# Designing a minibinder against a Bacillales DUF4362 protein

The target is a DUF4362 domain-containing protein from Bacillales, possibly just one domain of it.

Target sequence: MKKYYVAILICIFFISGCQQNQVTPKITYVSGSVQEDYQPSPEDIVNKHGDITNLETFQIFKDNIDHGESDEIRIVTYTEEGDPMIHELLYDGKLIHSTEDTTRDHFGSGSINSISCESLEAEDKAERTDYYLSGCTNQSNGPLVLVIWK

Starting binder, 74 residues: QESEEERFRRKYLEARERVRQLRERNRQQGGQLSPEELREQIRQIFHEAYQELGIQSSLEFEQRLQFLREAYQQ

This is the structural model for those sequences.
């Protein structure tokens, strides 16, 4: 009985398994991605007019930069009409590489702009903390990154 | 005389009220506008505000909006 049962399992597996080993890597044929709006990843920081998802991820990024540890985040900010704008920040251990992607915005021309900066600064006030890049290429004051109200 | 910051606040609040009224009219009319049509009209309301303020991009507008507490008390 065990040999007969094993033989049956092998035959079933051979017939089914071989046919289902078709290469999902034929996704190379599917990389024609649709022009859809951006879908936030679970780790993305999402800012809907001060309603910030994953704020702790941003704070960890700031702490990592302050301690010289490389890290990377993505901040997704929505316009009032619901268009996503993407701001990626990569700290490589020395510089912060900032890329702002507004190509999904329906007002004006979208663009992709990249700069490199020396630091992420926090200006702590009674009512809010303003986070901005500093020591950027060809400019002493870089773009605002995030405002967090208390 | 109205400061630039006061003018921004006023134009934003005016646009937000226009959007509220648009949504209410659409609801009272049984949702005659599709979600996409509604979004397009909201876009036009804010784009008029951008133009009146001399703002060149949504990014510029949203960055200035972050300094306005009223934006977070909806």
């Amino acid at each position: 009985m065990k040999k007969y049962y094993v033989a049956i399992l092998i035959c079933i597996f051979f017939i089914s398994g071989c046919q289902q080993n078709q290469v999902t890597p034929k996704i190379t044929y599917v990389s024609g991605s649709v022009q859809e709006d951006y879908q936030p990843s679970p780790e993305d920081i999402v800012n809907k007019h001060g309603d910030i998802t994953n704020l702790e991820t941003f704070q960890i990024f700031k702490d990592n930069i302050d301690h010289g540890e490389s890290d990377e985040i993505r901040i997704v900010t929505y316009t009032e009409e619901g268009d996503p704008m993407i701001h990626e920040l990569l700290y490589d251990g020395k510089l912060i590489h900032s890329t702002e992607d507004t190509t999904r915005d329906h007002f004006g021309s979208g663009s992709i702009n990249s700069i490199s900066c020396e630091s992420l600064e926090a200006e702590d006030k009674a009512e809010r903390t303003d986070y901005y890049l500093s020591g950027c290429t060809n400019q002493s004051n870089g773009p605002l990154v995030l405002v967090i109200w208390k | 005389q109205e400061s630039e910051e006061e003018r921004f606040r006023r134009k934003y609040l005016e646009a937000r009220e226009r959007v509220r009224q648009l949504r209410e009219r659409n609801r009272q009319q049984g949702g005659q506008l599709s979600p996409e049509e509604l979004r397009e009209q909201i876009r036009q309301i804010f784009h008029e505000a951008y133009q009146e303020l001399g703002i060149q991009s949504s990014l510029e507008f949203e960055q200035r909006l972050q300094f306005l507490r009223e934006a977070y008390q909806q």

The target's site spans strands and loops, with acidic residues (Glu80, Glu81, Asp83, Glu100) and nonpolar ones (Met85, Phe107, Leu144, Val147, Trp149). All structures and binding changes here are model predictions, not observations. Each mutant is compared with the working design, the best binder so far.

## 1. E62V and Q63R

Together these edits are predicted to strengthen binding. On the binder's third helix, Glu62 hydrogen-bonds to target His49 and the Glu80 backbone, but sits near Glu80's negative charge. Val62 gives up the bonds and the repulsion while staying against target Met85. Next door, Arg63 forms a salt bridge with target Glu100, which Gln63 only grazes. Better charge matching probably helps, though neither edit is tested alone. Both enter the working design.

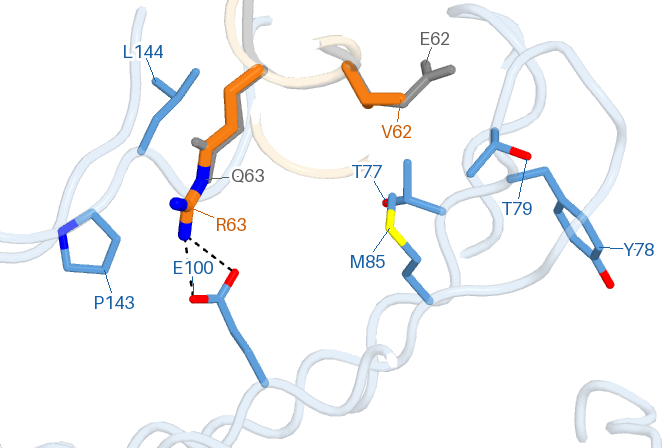
E62V and Q63R near target Met85 and Glu100, with old side chains gray, new ones orange and target residues blue. Dashes in these pictures mark polar contacts in a single prediction; the text follows the consensus of the predictions, so the two can differ.

## 2. F46D

Predicted binding is weaker. Phe46, on the binder's second helix, rests against target Glu80. With Asp46 the binder shifts, and the new side chain hydrogen-bonds to target Ser109 instead. Binder Ile42 and Arg43 lose touch with target Glu81. An acid is plausibly unwelcome beside this glutamate pair, and Phe46 stays.

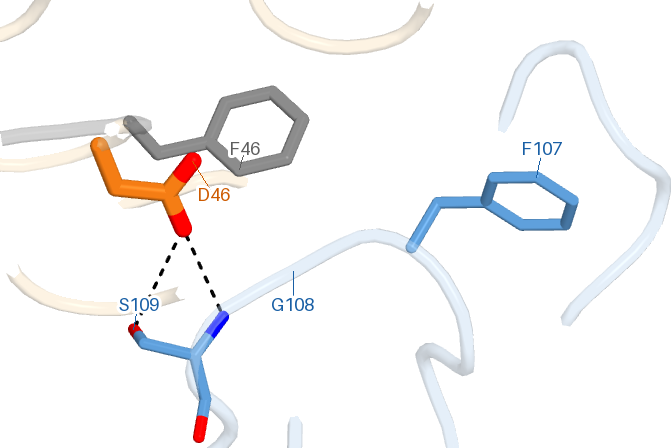
F46D with target Phe107, Gly108 and Ser109, the old binder overlaid on the new pose.

## 3. F61L

This edit is predicted to diminish binding sharply. Phe61, on the third helix, only brushes target Glu80, and Leu61 has no stable partner. So small a contact doesn't explain the drop. The ring may support the binder's own helix arrangement, and it is retained.

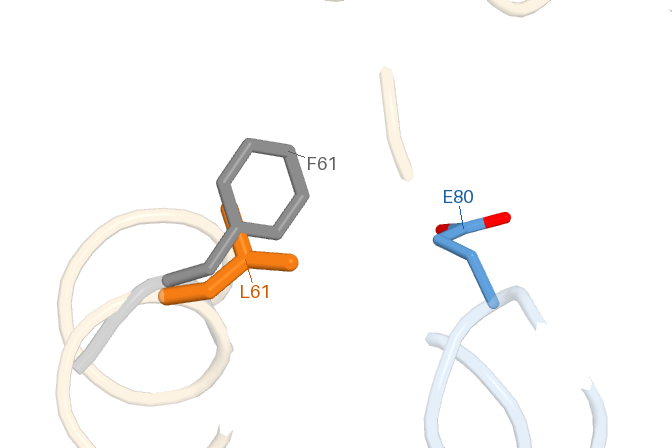
F61L beside target Glu80.

## 4. R43Y

The mutant underperforms in silico. From the second helix, Arg43 makes a salt bridge with target Asp83 and a hydrogen bond to His106. Tyr43 hydrogen-bonds to both but is uncharged. That suggests the positive charge matters beyond the hydrogen bonding, and arginine stays.

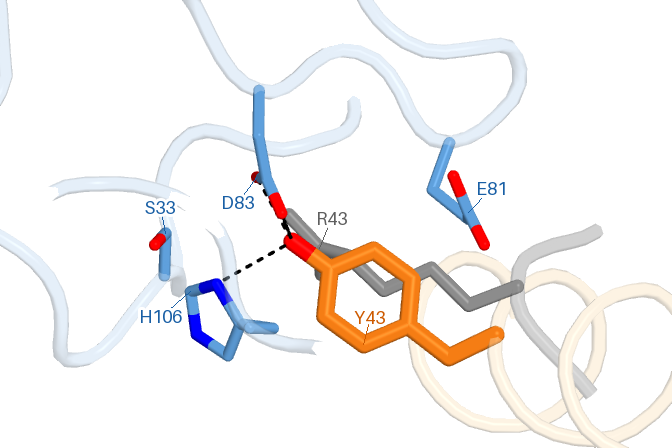
R43Y among target Glu81, Asp83 and His106.

## 5. R43H and Q66D

This pair is computed to be strongly unfavorable. The shorter His43 touches target Glu81 but loses Asp83 and His106. On the third helix, Gln66 lies against target Leu144 and Val147 and hydrogen-bonds to the backbone at Val147 and Trp149. Asp66 keeps only side-on contact with Val147, putting a charge by a nonpolar surface. Either edit could be responsible, and neither is kept.

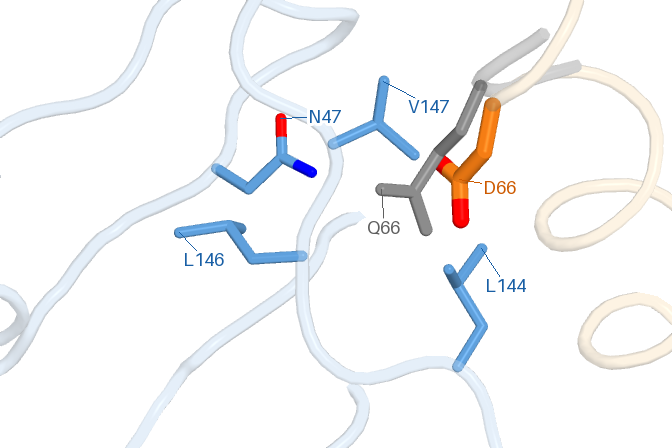
Q66D near target Leu144 and Val147.

## 6. R43E and L59I

Predicted binding is much weaker, and the model cannot place the binder reliably. Glu43 reverses the charge that pairs with target Asp83. Ile59 moves the branch point of a third-helix leucine that rests on target Met85 and Thr102. Repulsion is a reasonable suspect, but the effects can't be separated. Both edits are dropped.

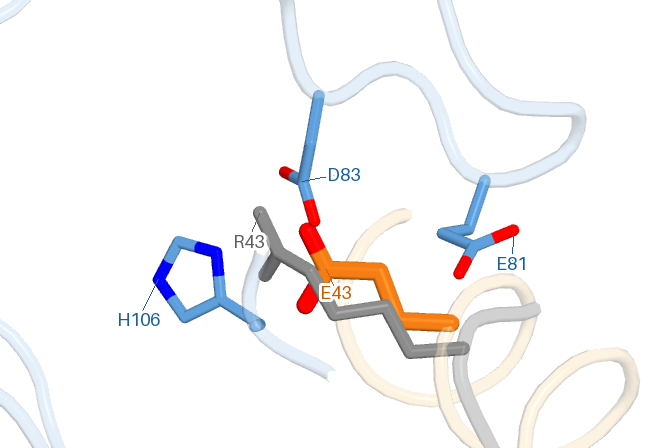
R43E by target Glu81, Asp83 and His106, the mutant overlaid on the earlier pose.

## 7. Y12K and F46I

These edits are predicted to weaken binding severely, leaving no trustworthy binding mode. They remove the rings of Tyr12, on the first helix, and Phe46, both of which lean on target Glu80. Losing that aromatic cover may be the cost, although the new contacts are unknown. The working design is unchanged.

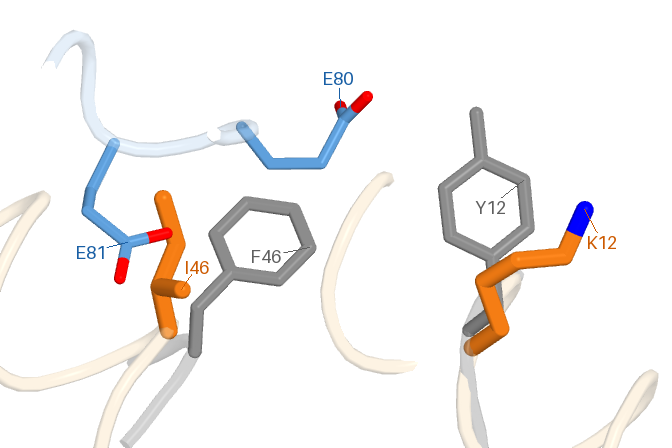
Y12K and F46I near target Glu80 and Glu81, the mutant overlaid on the earlier pose.

## 8. Q56S and Q66E

The combination is computed to be unfavorable. Binder loop position 56 skims target Phe107 and Gly108 with either side chain. Glu66 still lies against target Leu144 and Val147, but trades the hydrogen bond to the Val147 backbone for one to Asn47. A carboxylate cannot donate hydrogen bonds as an amide does and is costly to bury, making Q66E the likelier cause. Neither edit is adopted.

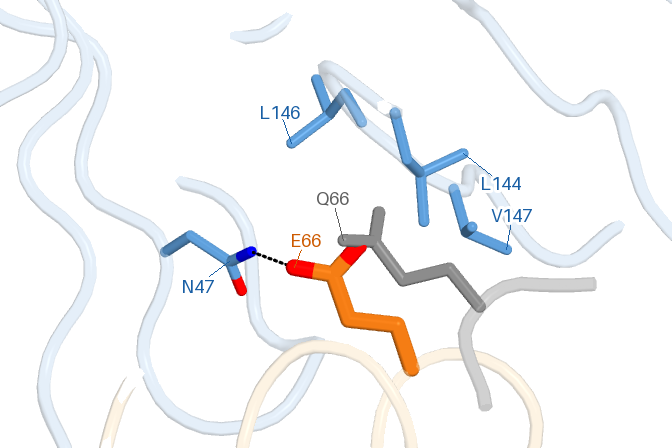
Q66E with target Asn47, Leu144 and Val147.

## 9. F46W and R69G

Predicted binding is essentially unchanged. The larger Trp46 ring covers target Glu81 as well as Glu80. In the binder's C-terminal loop, Gly69 gives up most of Arg69's contact with target Trp149. A gain and a loss may cancel, or both may be minor. The pair is not carried forward.

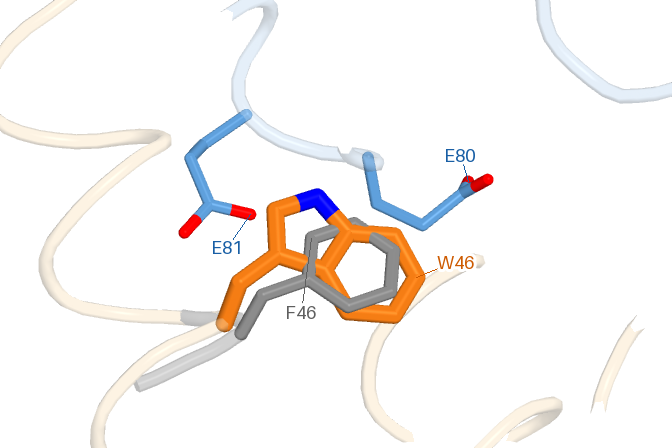
F46W against target Glu80 and Glu81.

## 10. L68F and Y72H

These loop edits are computed to be about neutral. Phe68, like Leu68, hardly reaches target Trp149. His72 preserves Tyr72's contacts with target Gly50 and Trp149 and adds a hydrogen bond to the Gly50 backbone. The extra bond brings no evident net benefit, and the working design stands.

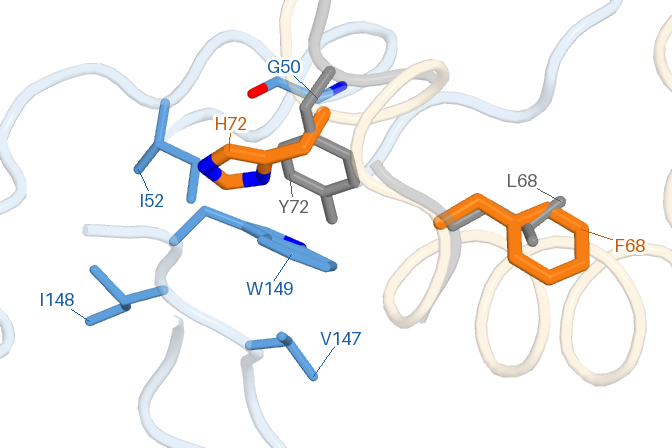
L68F and Y72H near target Gly50 and Trp149, the old binder overlaid on the new pose.

## 11. R69L

The mutant performs about the same in silico. Leu69 rests on target Trp149 just as Arg69 does, so this loop contact apparently needs no positive charge. Arg69 remains in the working design.

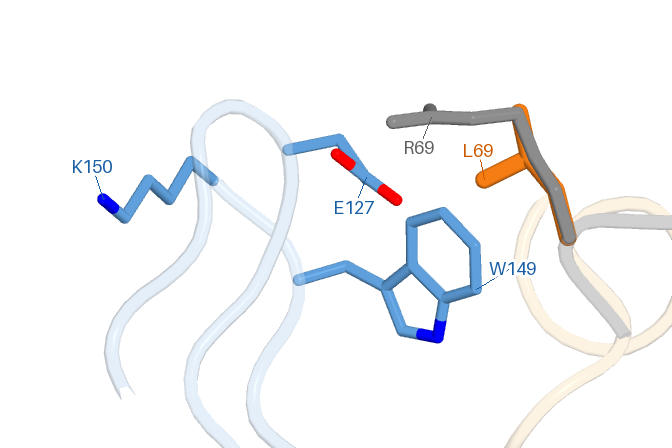
R69L beside target Trp149 and Lys150.

## 12. Y50I

This edit is predicted to diminish binding. Tyr50, on the second helix, touches target Phe107 and Glu81 and hydrogen-bonds to the latter. Ile50 keeps only Phe107, and binder Ser58 also loses its bond to Glu81. Tyrosine seems to suit this spot by offering both a ring and a hydroxyl, and it stays.

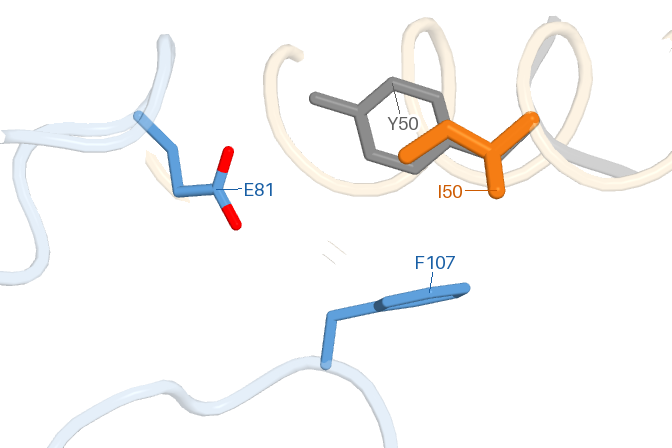
Y50I with target Glu81 and Phe107.

## 13. R43Y and Q66T

The pair underperforms badly in silico. Tyr43 again forfeits the salt bridge to target Asp83, this time bonding to the backbone of His106 and Phe107. The short Thr66 touches target Val147 but loses Leu144 and both of Gln66's hydrogen bonds. Since R43Y alone costs less, Q66T probably adds to the damage. Both are discarded.

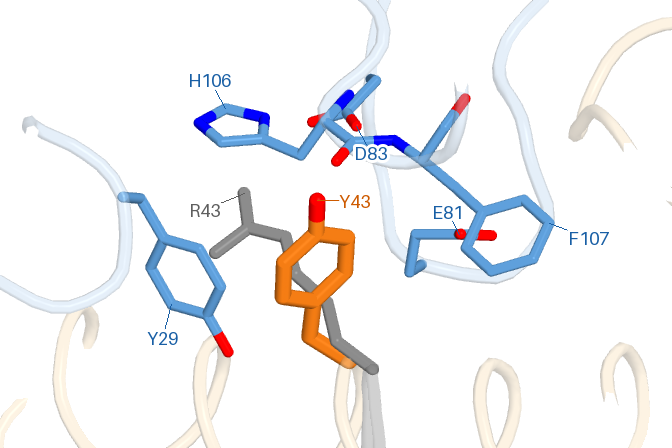
R43Y near target Glu81, Asp83, His106 and Phe107.

## 14. V62H and R63I

Predicted binding is far weaker. The binder takes a different pose, with His62 touching target Thr79 and Glu80 as well as Met85, and Ile63 meeting Leu144 and Val145. The salt bridge to target Glu100 is gone. The new contacts apparently don't make up for that loss or for the repositioning, so Val62 and Arg63 stay.

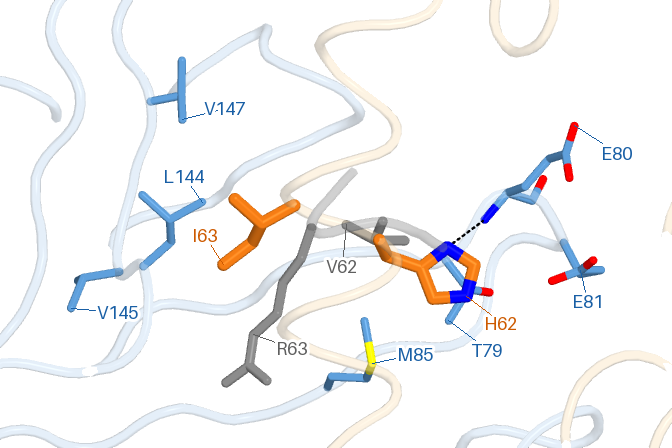
V62H and R63I among target Thr79, Glu80, Met85, Leu144 and Val145.

## 15. F46W and Q66M

Together these edits are predicted to boost binding. Trp46 again spans target Glu80 and Glu81. Met66 loses Gln66's hydrogen bond to target Val147, but still lies along Leu144 and Val147 and keeps the main-chain bond to Trp149. A long, uncharged side chain plausibly fits here better than Asp, Glu or Thr. F46W was neutral when paired with R69G, so Met66 may contribute, but neither edit is isolated. Both join the working design.

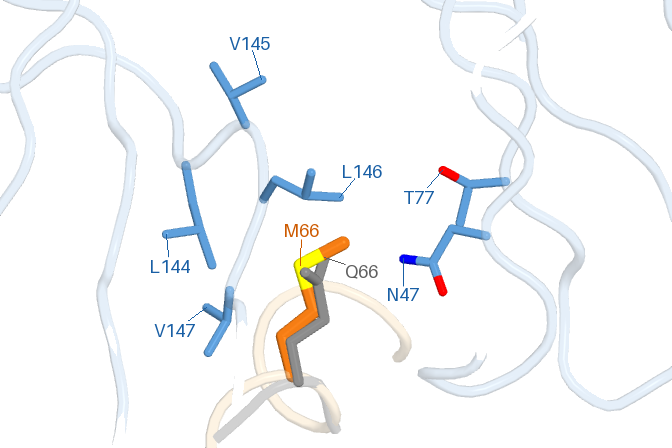
Q66M by target Leu144 and Val147.

## 16. R69P

The mutant outperforms the working design in silico. In this background, Arg69 touches target Trp149 and hydrogen-bonds to the Lys150 backbone. Pro69 keeps only the Trp149 contact, while binder Tyr72 moves off Trp149 to meet target His49 and hydrogen-bond to Asn47. Leucine made the same Trp149 contact earlier without a gain, so proline may help by constraining the loop. The edit is kept.

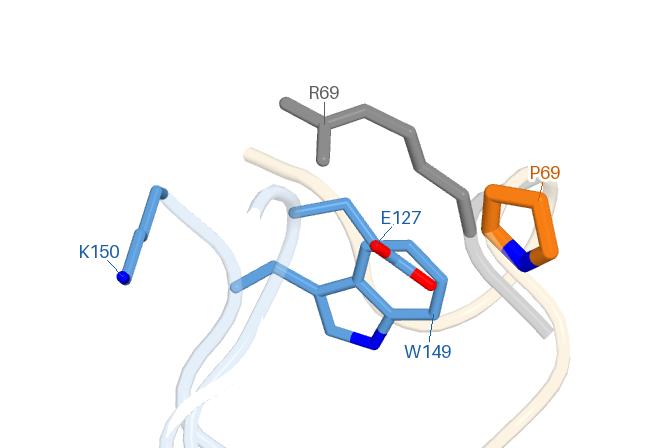
R69P beside target Trp149 and Lys150.

## What this target wants

The best design carries F46W, E62V, Q63R, Q66M and R69P. Its predicted binding is much stronger than the starting binder's, and its interface is modelled with confidence.

Final sequence: QESEEERFRRKYLEARERVRQLRERNRQQGGQLSPEELREQIRQIWHEAYQELGIQSSLEFVRRLMFLPEAYQQ

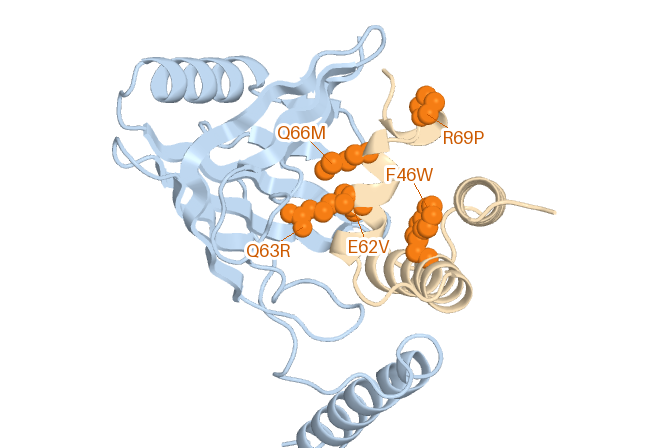
The final complex, with the target pale blue, the binder pale orange and side chains that differ from the start as orange spheres.

The predictions favor arginines at binder positions 43 and 63, paired with target Asp83 and Glu100. Around target Glu80 and Glu81, they favor aromatic residues: Trp or Phe at 46, Tyr at 50 for its added hydrogen bond, and Phe at 61, whose role is less clear.

The target's nonpolar patches appear to suit binder Leu59 and Val62 against Met85, and Met66 alongside Phe67 against Leu144 and Val147, though that evidence comes from paired edits and modelled contacts. The binder's C-terminal loop is more tolerant, with proline preferred at 69.

The predictions argue against acids at binder positions 43, 46, 62 and 66, short side chains at 66, and giving up either salt bridge or the rings at 46, 50 and 61.